# Designing a minibinder against a 2Fe-2S ferredoxin

The target is a 2Fe-2S ferredoxin from Sphingomonadales.

Target sequence: MSEKKLGKAEKAFAKIGGGAMSRHIFLCAISDKQKCCKRAEGEAAWKFLKRRMKELGLTSPAKAPDGMVVQRTKADCLQVCEAGPIAVVWPDGVWYHSCDPDALERIIQQHLIGGEPVEDLRLRPPREA

Starting binder: SRIQQYRDYMAMSRKQIAVHQDLLANDPGMSEEDRAESREFIAGMQATLVVLAAAIEEEKRRS

Predicted starting complex, target first:
Amino acid sequence: MSEKKLGKAEKAFAKIGGGAMSRHIFLCAISDKQKCCKRAEGEAAWKFLKRRMKELGLTSPAKAPDGMVVQRTKADCLQVCEAGPIAVVWPDGVWYHSCDPDALERIIQQHLIGGEPVEDLRLRPPREA
Amino acid sequence: SRIQQYRDYMAMSRKQIAVHQDLLANDPGMSEEDRAESREFIAGMQATLVVLAAAIEEEKRRS
């Protein structure tokens, strides 16, 4: 085990604002084939998500709770082609359907800030055996 | 498992990096704002992949 290799990883980690692996929401808003939602719906959801997270200080290290930044990404092809816009929150592995702006507000407040998934919006994978 | 959660996050991230690279190369309808966001995502996510790899190794050490 190389302490030098770990030290390099720690330095890279610090440069990206590391120290806390916060939550990262991917929103399916790049609708190339419009399978999960219409382009306008995806764009509206994305614009809301960006604006709202910035207003709440979640994307700023100076304002984020305990310095733990929440990231957001405009995504495509999350392999769920129905009931969009679809979102997934990492590393939690929680997937959401019907992510219009009202739904996203609930996800932001309850899950991204509060730490509790929004169960009625949640897509659940099959239980691991 | 936490290791599997990190691996799934890395797999999704690599897929989205490829998506954004393809958009930058092949989507003439991207605005300058969209292009800038895609570039920022790619750079930031590449750094995040390094962190996730380190997190997996740390988690293995705890096991």
């Amino acid at each position: 085990m190389s302490e030098k290799k770990l030290g390099k990883a720690e330095k890279a980690f610090a440069k990206i604002g590391g120290g806390a692996m916060s939550r990262h929401i991917f929103l399916c808003a790049i609708s190339d084939k419009q399978k999960c939602c219409k382009r306008a719906e995806g764009e509206a959801a994305w614009k809301f998500l960006k604006r709202r997270m910035k207003e709440l200080g979640l994307t700023s290290p100076a304002k984020a709770p305990d310095g733990m930044v929440v990231q957001r990404t405009k995504a495509d092809c999350l392999q769920v082609c129905e009931a969009g816009p679809i979102a997934v929150v990492w590393p939690d592995g929680v997937w959401y359907h019907s992510c219009d702006p009202d739904a996203l507000e609930r996800i932001i407040q309850q899950h991204l800030i509060g730490g509790e998934p929004v169960e009625d919006l949640r897509l659940r994978p099959p239980r691991e055996a | 498992s936490r290791i599997q959660q990190y691996r799934d996050y890395m797999a999704m991230s690599r897929k989205q990096i490829a998506v954004h690279q393809d958009l930058l190369a092949n989507d003439p309808g991207m605005s300058e704002e969209d292009r800038a966001e895609s570039r920022e995502f790619i750079a930031g996510m590449q750094a995040t992949l390094v962190v996730l790899a380190a997190a997996i190794e740390e988690e293995k050490r705890r096991s």

All structures and outcomes here are a model's predictions, plausible but untested by experiment.

## Step 1: K15L/L23I/A47M

Binder K15 hydrogen-bonds to the target's C77 backbone, L23 rests against target I30, and A47 has no steady partner. Does K15L/L23I/A47M leave predicted affinity intact?

No, it drops sharply, and the starting design remains the current lead. The model cannot place the variant reliably, so no one substitution can be blamed.

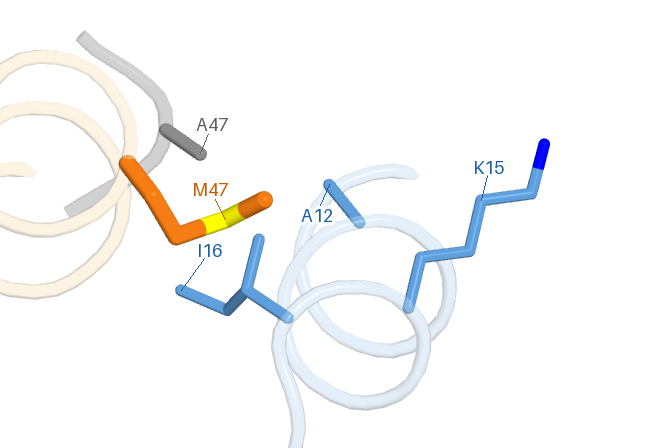
Binder A47M (old side chain gray, new orange) near target A12, K15 and I16 (blue), with the variant overlaid on the earlier pose. Here and below, any dashes link polar atoms that lie close in one sampled model; the text goes by what most predictions agree on, which may be fewer bonds.

## Step 2: F41H

Binder F41, in the second helix, lies against target T73. Does F41H weaken the predicted hold?

No, the modelled hold becomes much firmer, and this variant becomes the current lead. H41 keeps T73, adds target W46 and hydrogen-bonds to the target's K74 backbone. Binder E37 also gains W46, and binder M45 gains T73. Histidine probably suits this site because its ring can both pack and form a hydrogen bond that phenylalanine cannot.

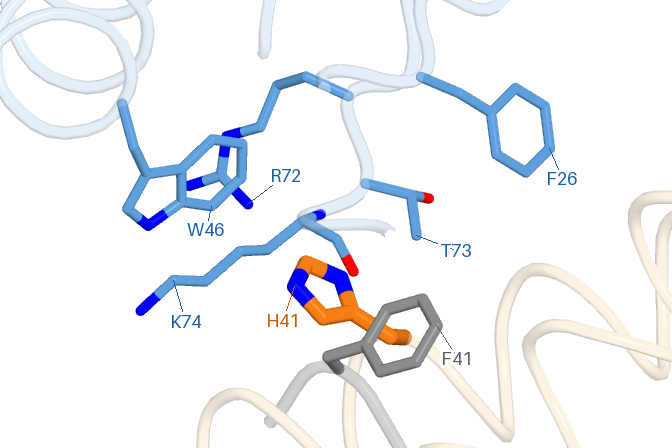
F41H beside target W46, T73 and K74.

## Step 3: S13W/E40W

Binder S13 grazes target F26, and E40 forms a salt bridge with target R72. If we swap in S13W/E40W, does the predicted hold change?

Yes, it weakens greatly, and no convincing complex emerges. The bulky rings may not fit, or the lost charge pairing may matter.

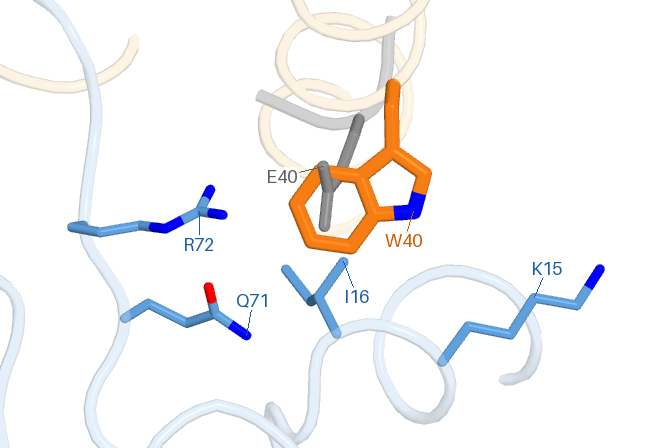
E40W near target I16, Q71 and R72.

## Step 4: Y9H/E37W

Binder Y9 hydrogen-bonds to target H24 and packs against H24, F26, W90 and P91. Binder E37 packs against and hydrogen-bonds to target W46, and forms a salt bridge with K50. Can Y9H/E37W out-bind the current lead in the model?

No, it falls short. H9 loses only P91, while W37 lies against W46, K50 and R72 without glutamate's polar bonds. Binder M12 also loses target W95. The missing salt bridge and hydrogen bond are plausible costs.

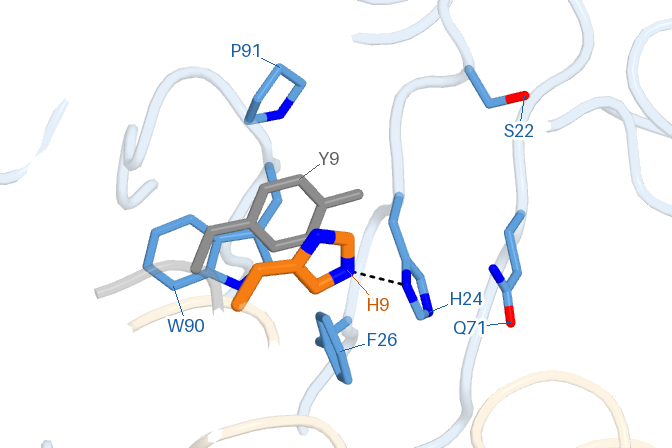
Y9H among target H24, F26, W90 and P91.

## Step 5: D8G/S13N

Binder D8 rests on target W90, and S13 brushes target F26. How does D8G/S13N affect predicted affinity?

It increases, giving a new current lead. G8 hardly reaches W90, N13 only skims H24 and F26, and binder Q5 loses its hydrogen bond to the target's P91 backbone. These contacts do not explain the gain.

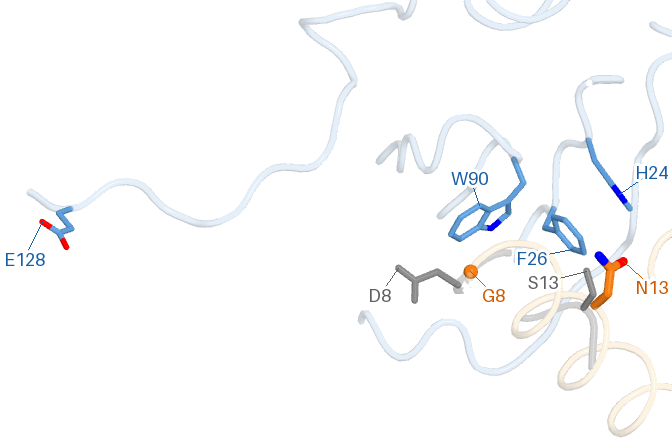
D8G/S13N near target H24, F26 and W90.

## Step 6: Y9H/T48S

Binder Y9 sits among target H24, F26, W90 and P91, and T48 hydrogen-bonds to target Q71. Does Y9H/T48S preserve predicted affinity?

Yes, it is about the same, and the current lead stays. H9 reproduces tyrosine's contacts, while S48 only grazes Q71. Another polar ring seems acceptable at position 9, which suggests, without proving, that E37W caused the loss in step 4.

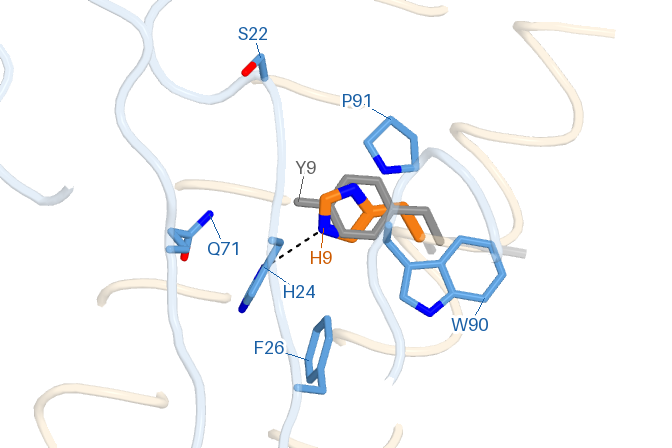
Y9H with target H24, F26, W90 and P91.

## Step 7: M45I

Binder M45 leans on target T73. Does M45I loosen the predicted grip?

Yes, severely. I45 has no steady partner, and binder Y6, Y9 and M12 lose target M21, P91 and W95, respectively. New contacts with target A9 and E10 do not compensate. Shorter, branched isoleucine probably lacks methionine's reach, letting the binder shift.

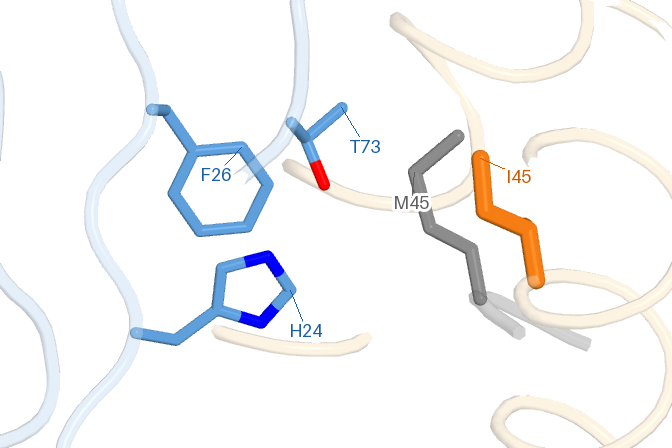
M45I near target H24, F26 and T73.

## Step 8: R2H/A47G/R62A

Binder R2 and R62, near the chain ends, have no steady partners, while A47 touches target F13. With R2H/A47G/R62A, does the modelled binder hold on any differently?

Yes, it is predicted to hold on better and becomes the current lead. None of the new residues contacts the target steadily, so the interface offers no clear explanation, and none can be credited alone.

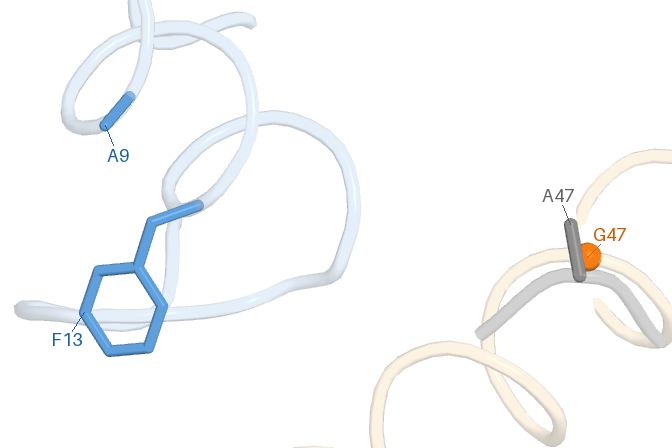
A47G near target A9 and F13.

## Step 9: Q16R/E40D

Binder Q16 packs against target F26 and A75 and hydrogen-bonds to the D76 backbone. Binder E40 now only brushes target R72. Can Q16R/E40D beat the current lead's predicted binding?

No, it falls far short, with no reliable placement on the target. Long, charged arginine may fit glutamine's niche poorly, though E40D could contribute.

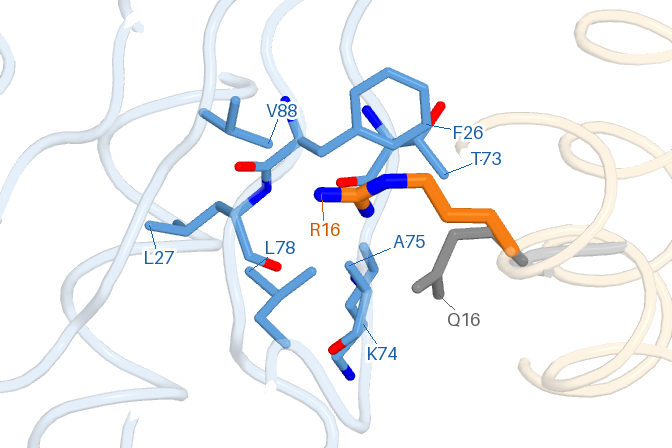
Q16R near target F26, A75 and L78, with the variant overlaid on the earlier pose.

## Step 10: L23E/A55Y

Binder L23 lies against target I30, and A55 grazes target M21. What does L23E/A55Y do to predicted affinity?

It decreases greatly. E23 still meets I30 but brings a negative charge close to target D76, while Y55 merely skims G19. Repulsion between the acids is a likely contributor.

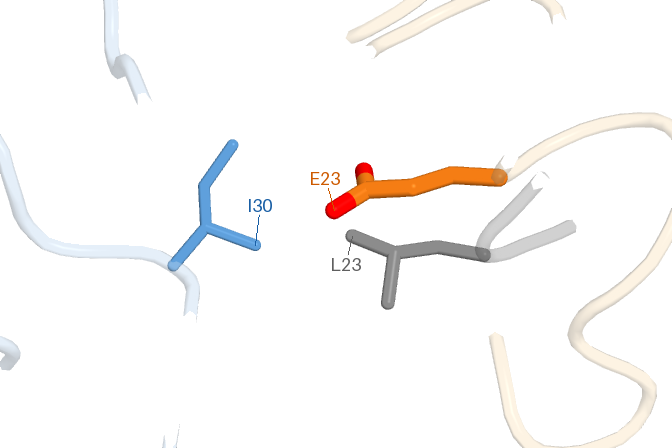
L23E beside target I30.

## Step 11: Y9E/L23F

Binder Y9 occupies the patch around target H24, F26 and W90, and L23 touches target I30. Does predicted affinity survive Y9E/L23F?

No, it falls steeply, and the model finds no dependable binding arrangement. Glutamate lacks the ring that tyrosine and histidine offer this aromatic patch, although the bulkier F23 may also interfere.

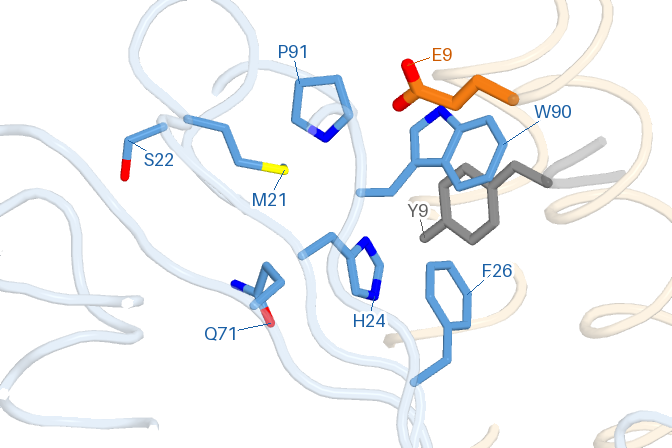
Y9E near target H24, F26, W90 and P91.

## Step 12: Y9M/K15W/V19L

Binder Y9 hydrogen-bonds to target H24 within that patch, K15 now packs against target C77, and V19 brushes target I30 and D76. Does Y9M/K15W/V19L reduce the predicted hold?

Yes, drastically, and the binder's placement becomes uncertain. Losing the polar ring again may matter, but so may the added bulk at positions 15 and 19.

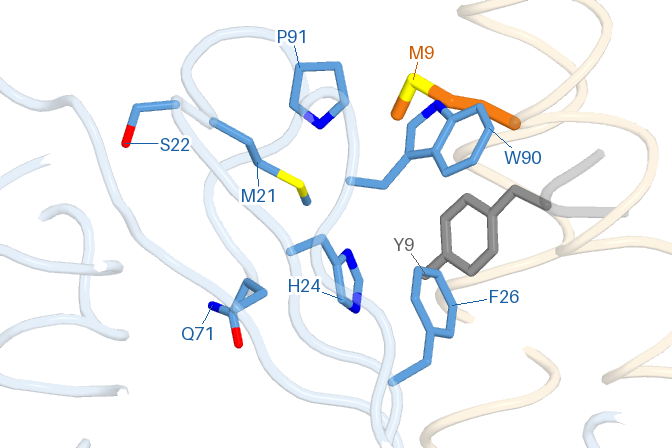
Y9M near target H24, F26, W90 and P91.

## Step 13: G8D

Binder G8 scarcely reaches target W90. If G8D restores the original aspartate, does the predicted hold change?

Not really, and the current lead keeps glycine. D8 rests on W90 again and binder Q5 regains its bond to the target's P91 backbone, so both contacts seem dispensable. This hints that S13N drove the gain in step 5, though the binder has changed since.

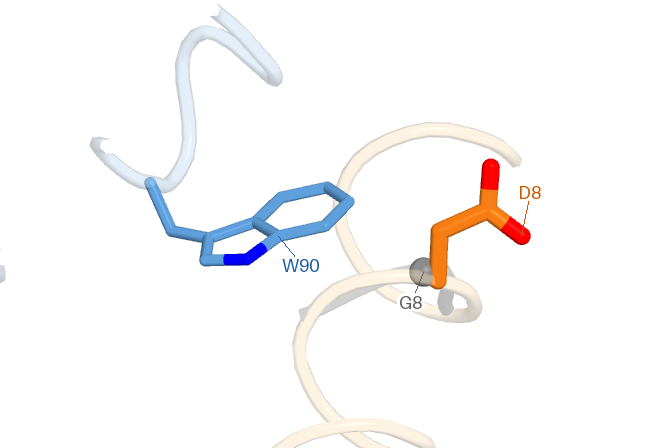
G8D beside target W90.

## Step 14: Q16Y/H41F

Binder Q16 touches target F26 and A75, and H41 touches W46 and T73. They hydrogen-bond to the target backbone at D76 and K74, respectively. Can Q16Y/H41F out-bind the current lead in the prediction?

No, it trails far behind and yields no trustworthy complex. H41F undoes the large gain of step 2, a likely cost, and tyrosine may also crowd position 16.

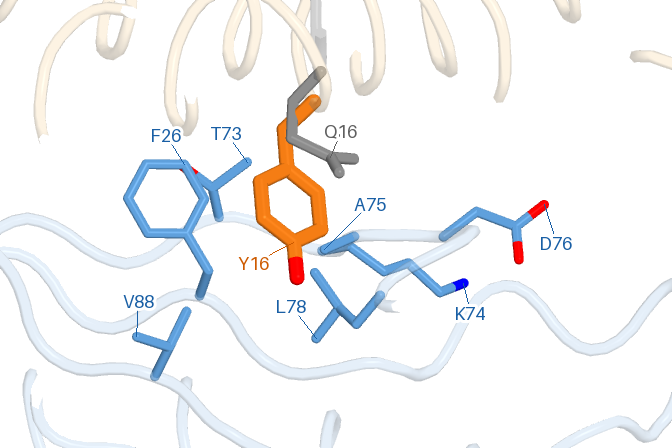
Q16Y near target F26, A75 and D76, with the variant overlaid on the earlier pose.

## Step 15: M12W/M45T

Binder M12 nestles among target F26, L78, W90 and W95, and M45 meets target T73. How does predicted affinity respond to M12W/M45T?

It decreases sharply, with no well-defined docking. Rigid tryptophan may overfill the pocket, and threonine is short and branched like the isoleucine of step 7. Either could be responsible.

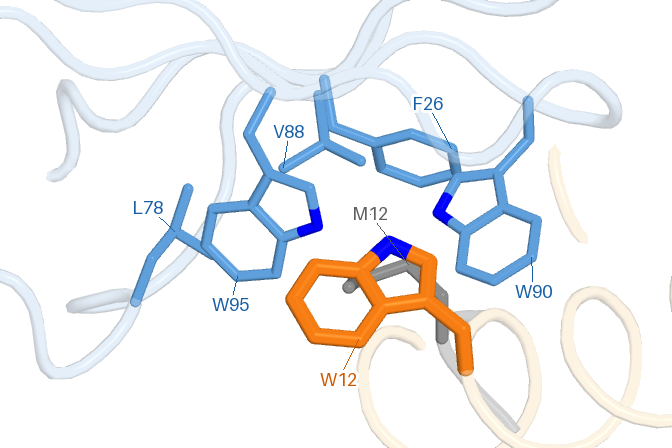
M12W among target F26, L78, W90 and W95.

## Step 16: H20Y

Binder H20 hydrogen-bonds to the target's K74 backbone. Does H20Y leave predicted affinity intact?

No, it drops a long way. Y20 keeps that bond and adds target I30, but binder H41 loses its own bond to K74 and binder E37 loses target W46. The larger ring probably dislodges the network gained in step 2.

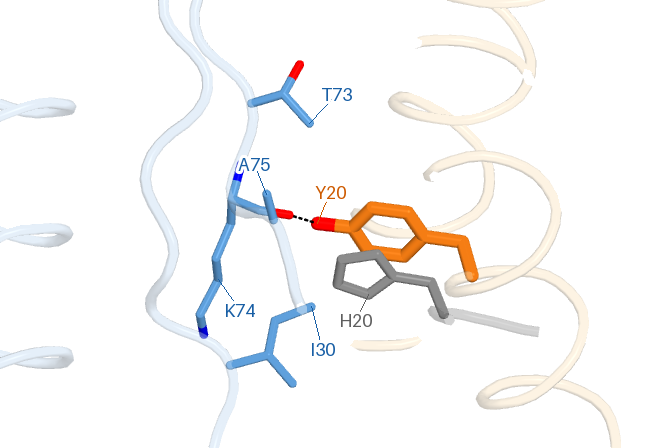
H20Y near target I30, K74 and A75.

## Step 17: Q16M/M45T

Binder Q16 packs against target F26 and A75 and bonds to the D76 backbone, while M45 rests on target T73. Does Q16M/M45T weaken the predicted hold?

Yes, greatly. M16 touches F26, T73 and A75 but forms no hydrogen bond, and T45 has no steady partner. Binder Y6, Y9 and K15 lose target M21, P91 and C77, respectively. This resembles step 7, so M45T may account for much of the loss.

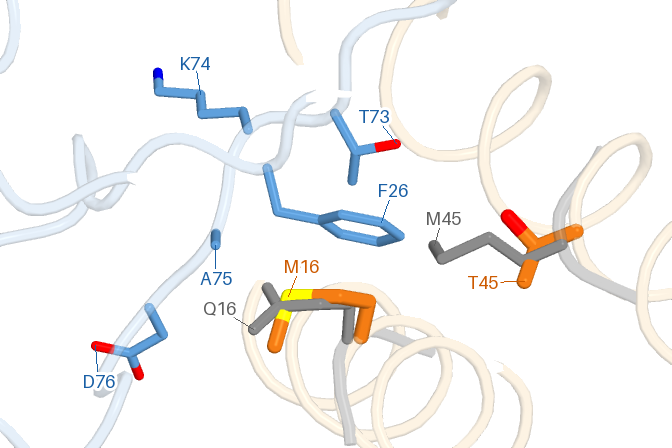
Q16M/M45T near target F26, T73, A75 and D76, with the old binder overlaid on the new pose.

## What this target wants from a binder

The best design comes from step 8 and carries R2H/D8G/S13N/F41H/A47G/R62A. It is predicted to bind far better than the start, with a confidently modelled interface.

Final binder: SHIQQYRGYMAMNRKQIAVHQDLLANDPGMSEEDRAESREHIAGMQGTLVVLAAAIEEEKRAS

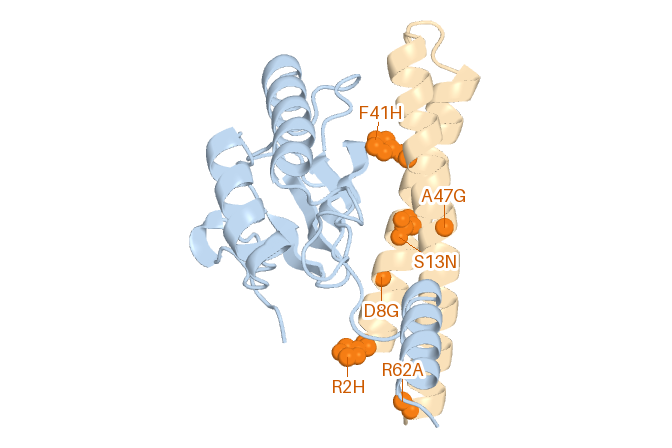
The final complex, with the target pale blue, the binder pale orange and side chains that differ from the start as orange spheres.

The predictions favor histidines at binder positions 20 and 41, both hydrogen-bonding to the target's K74 backbone, and a long, flexible methionine at 45 reaching target T73. Single substitutions support all three.

Evidence elsewhere comes from combined substitutions and is less certain. The binder's first helix appears to need a polar ring at 9 for target H24, F26 and W90, methionine at 12 for the neighboring hydrophobic pocket, glutamine at 16 for the D76 backbone, and leucine at 23 for I30. In the second helix, glutamate at 37 suits target W46 and K50.

The predictions disfavor phenylalanine at binder position 41, tyrosine at 20 and short, branched residues at 45. They also argue, more tentatively, against extra bulk at 12 or 16 and an acid at 23, close to target D76.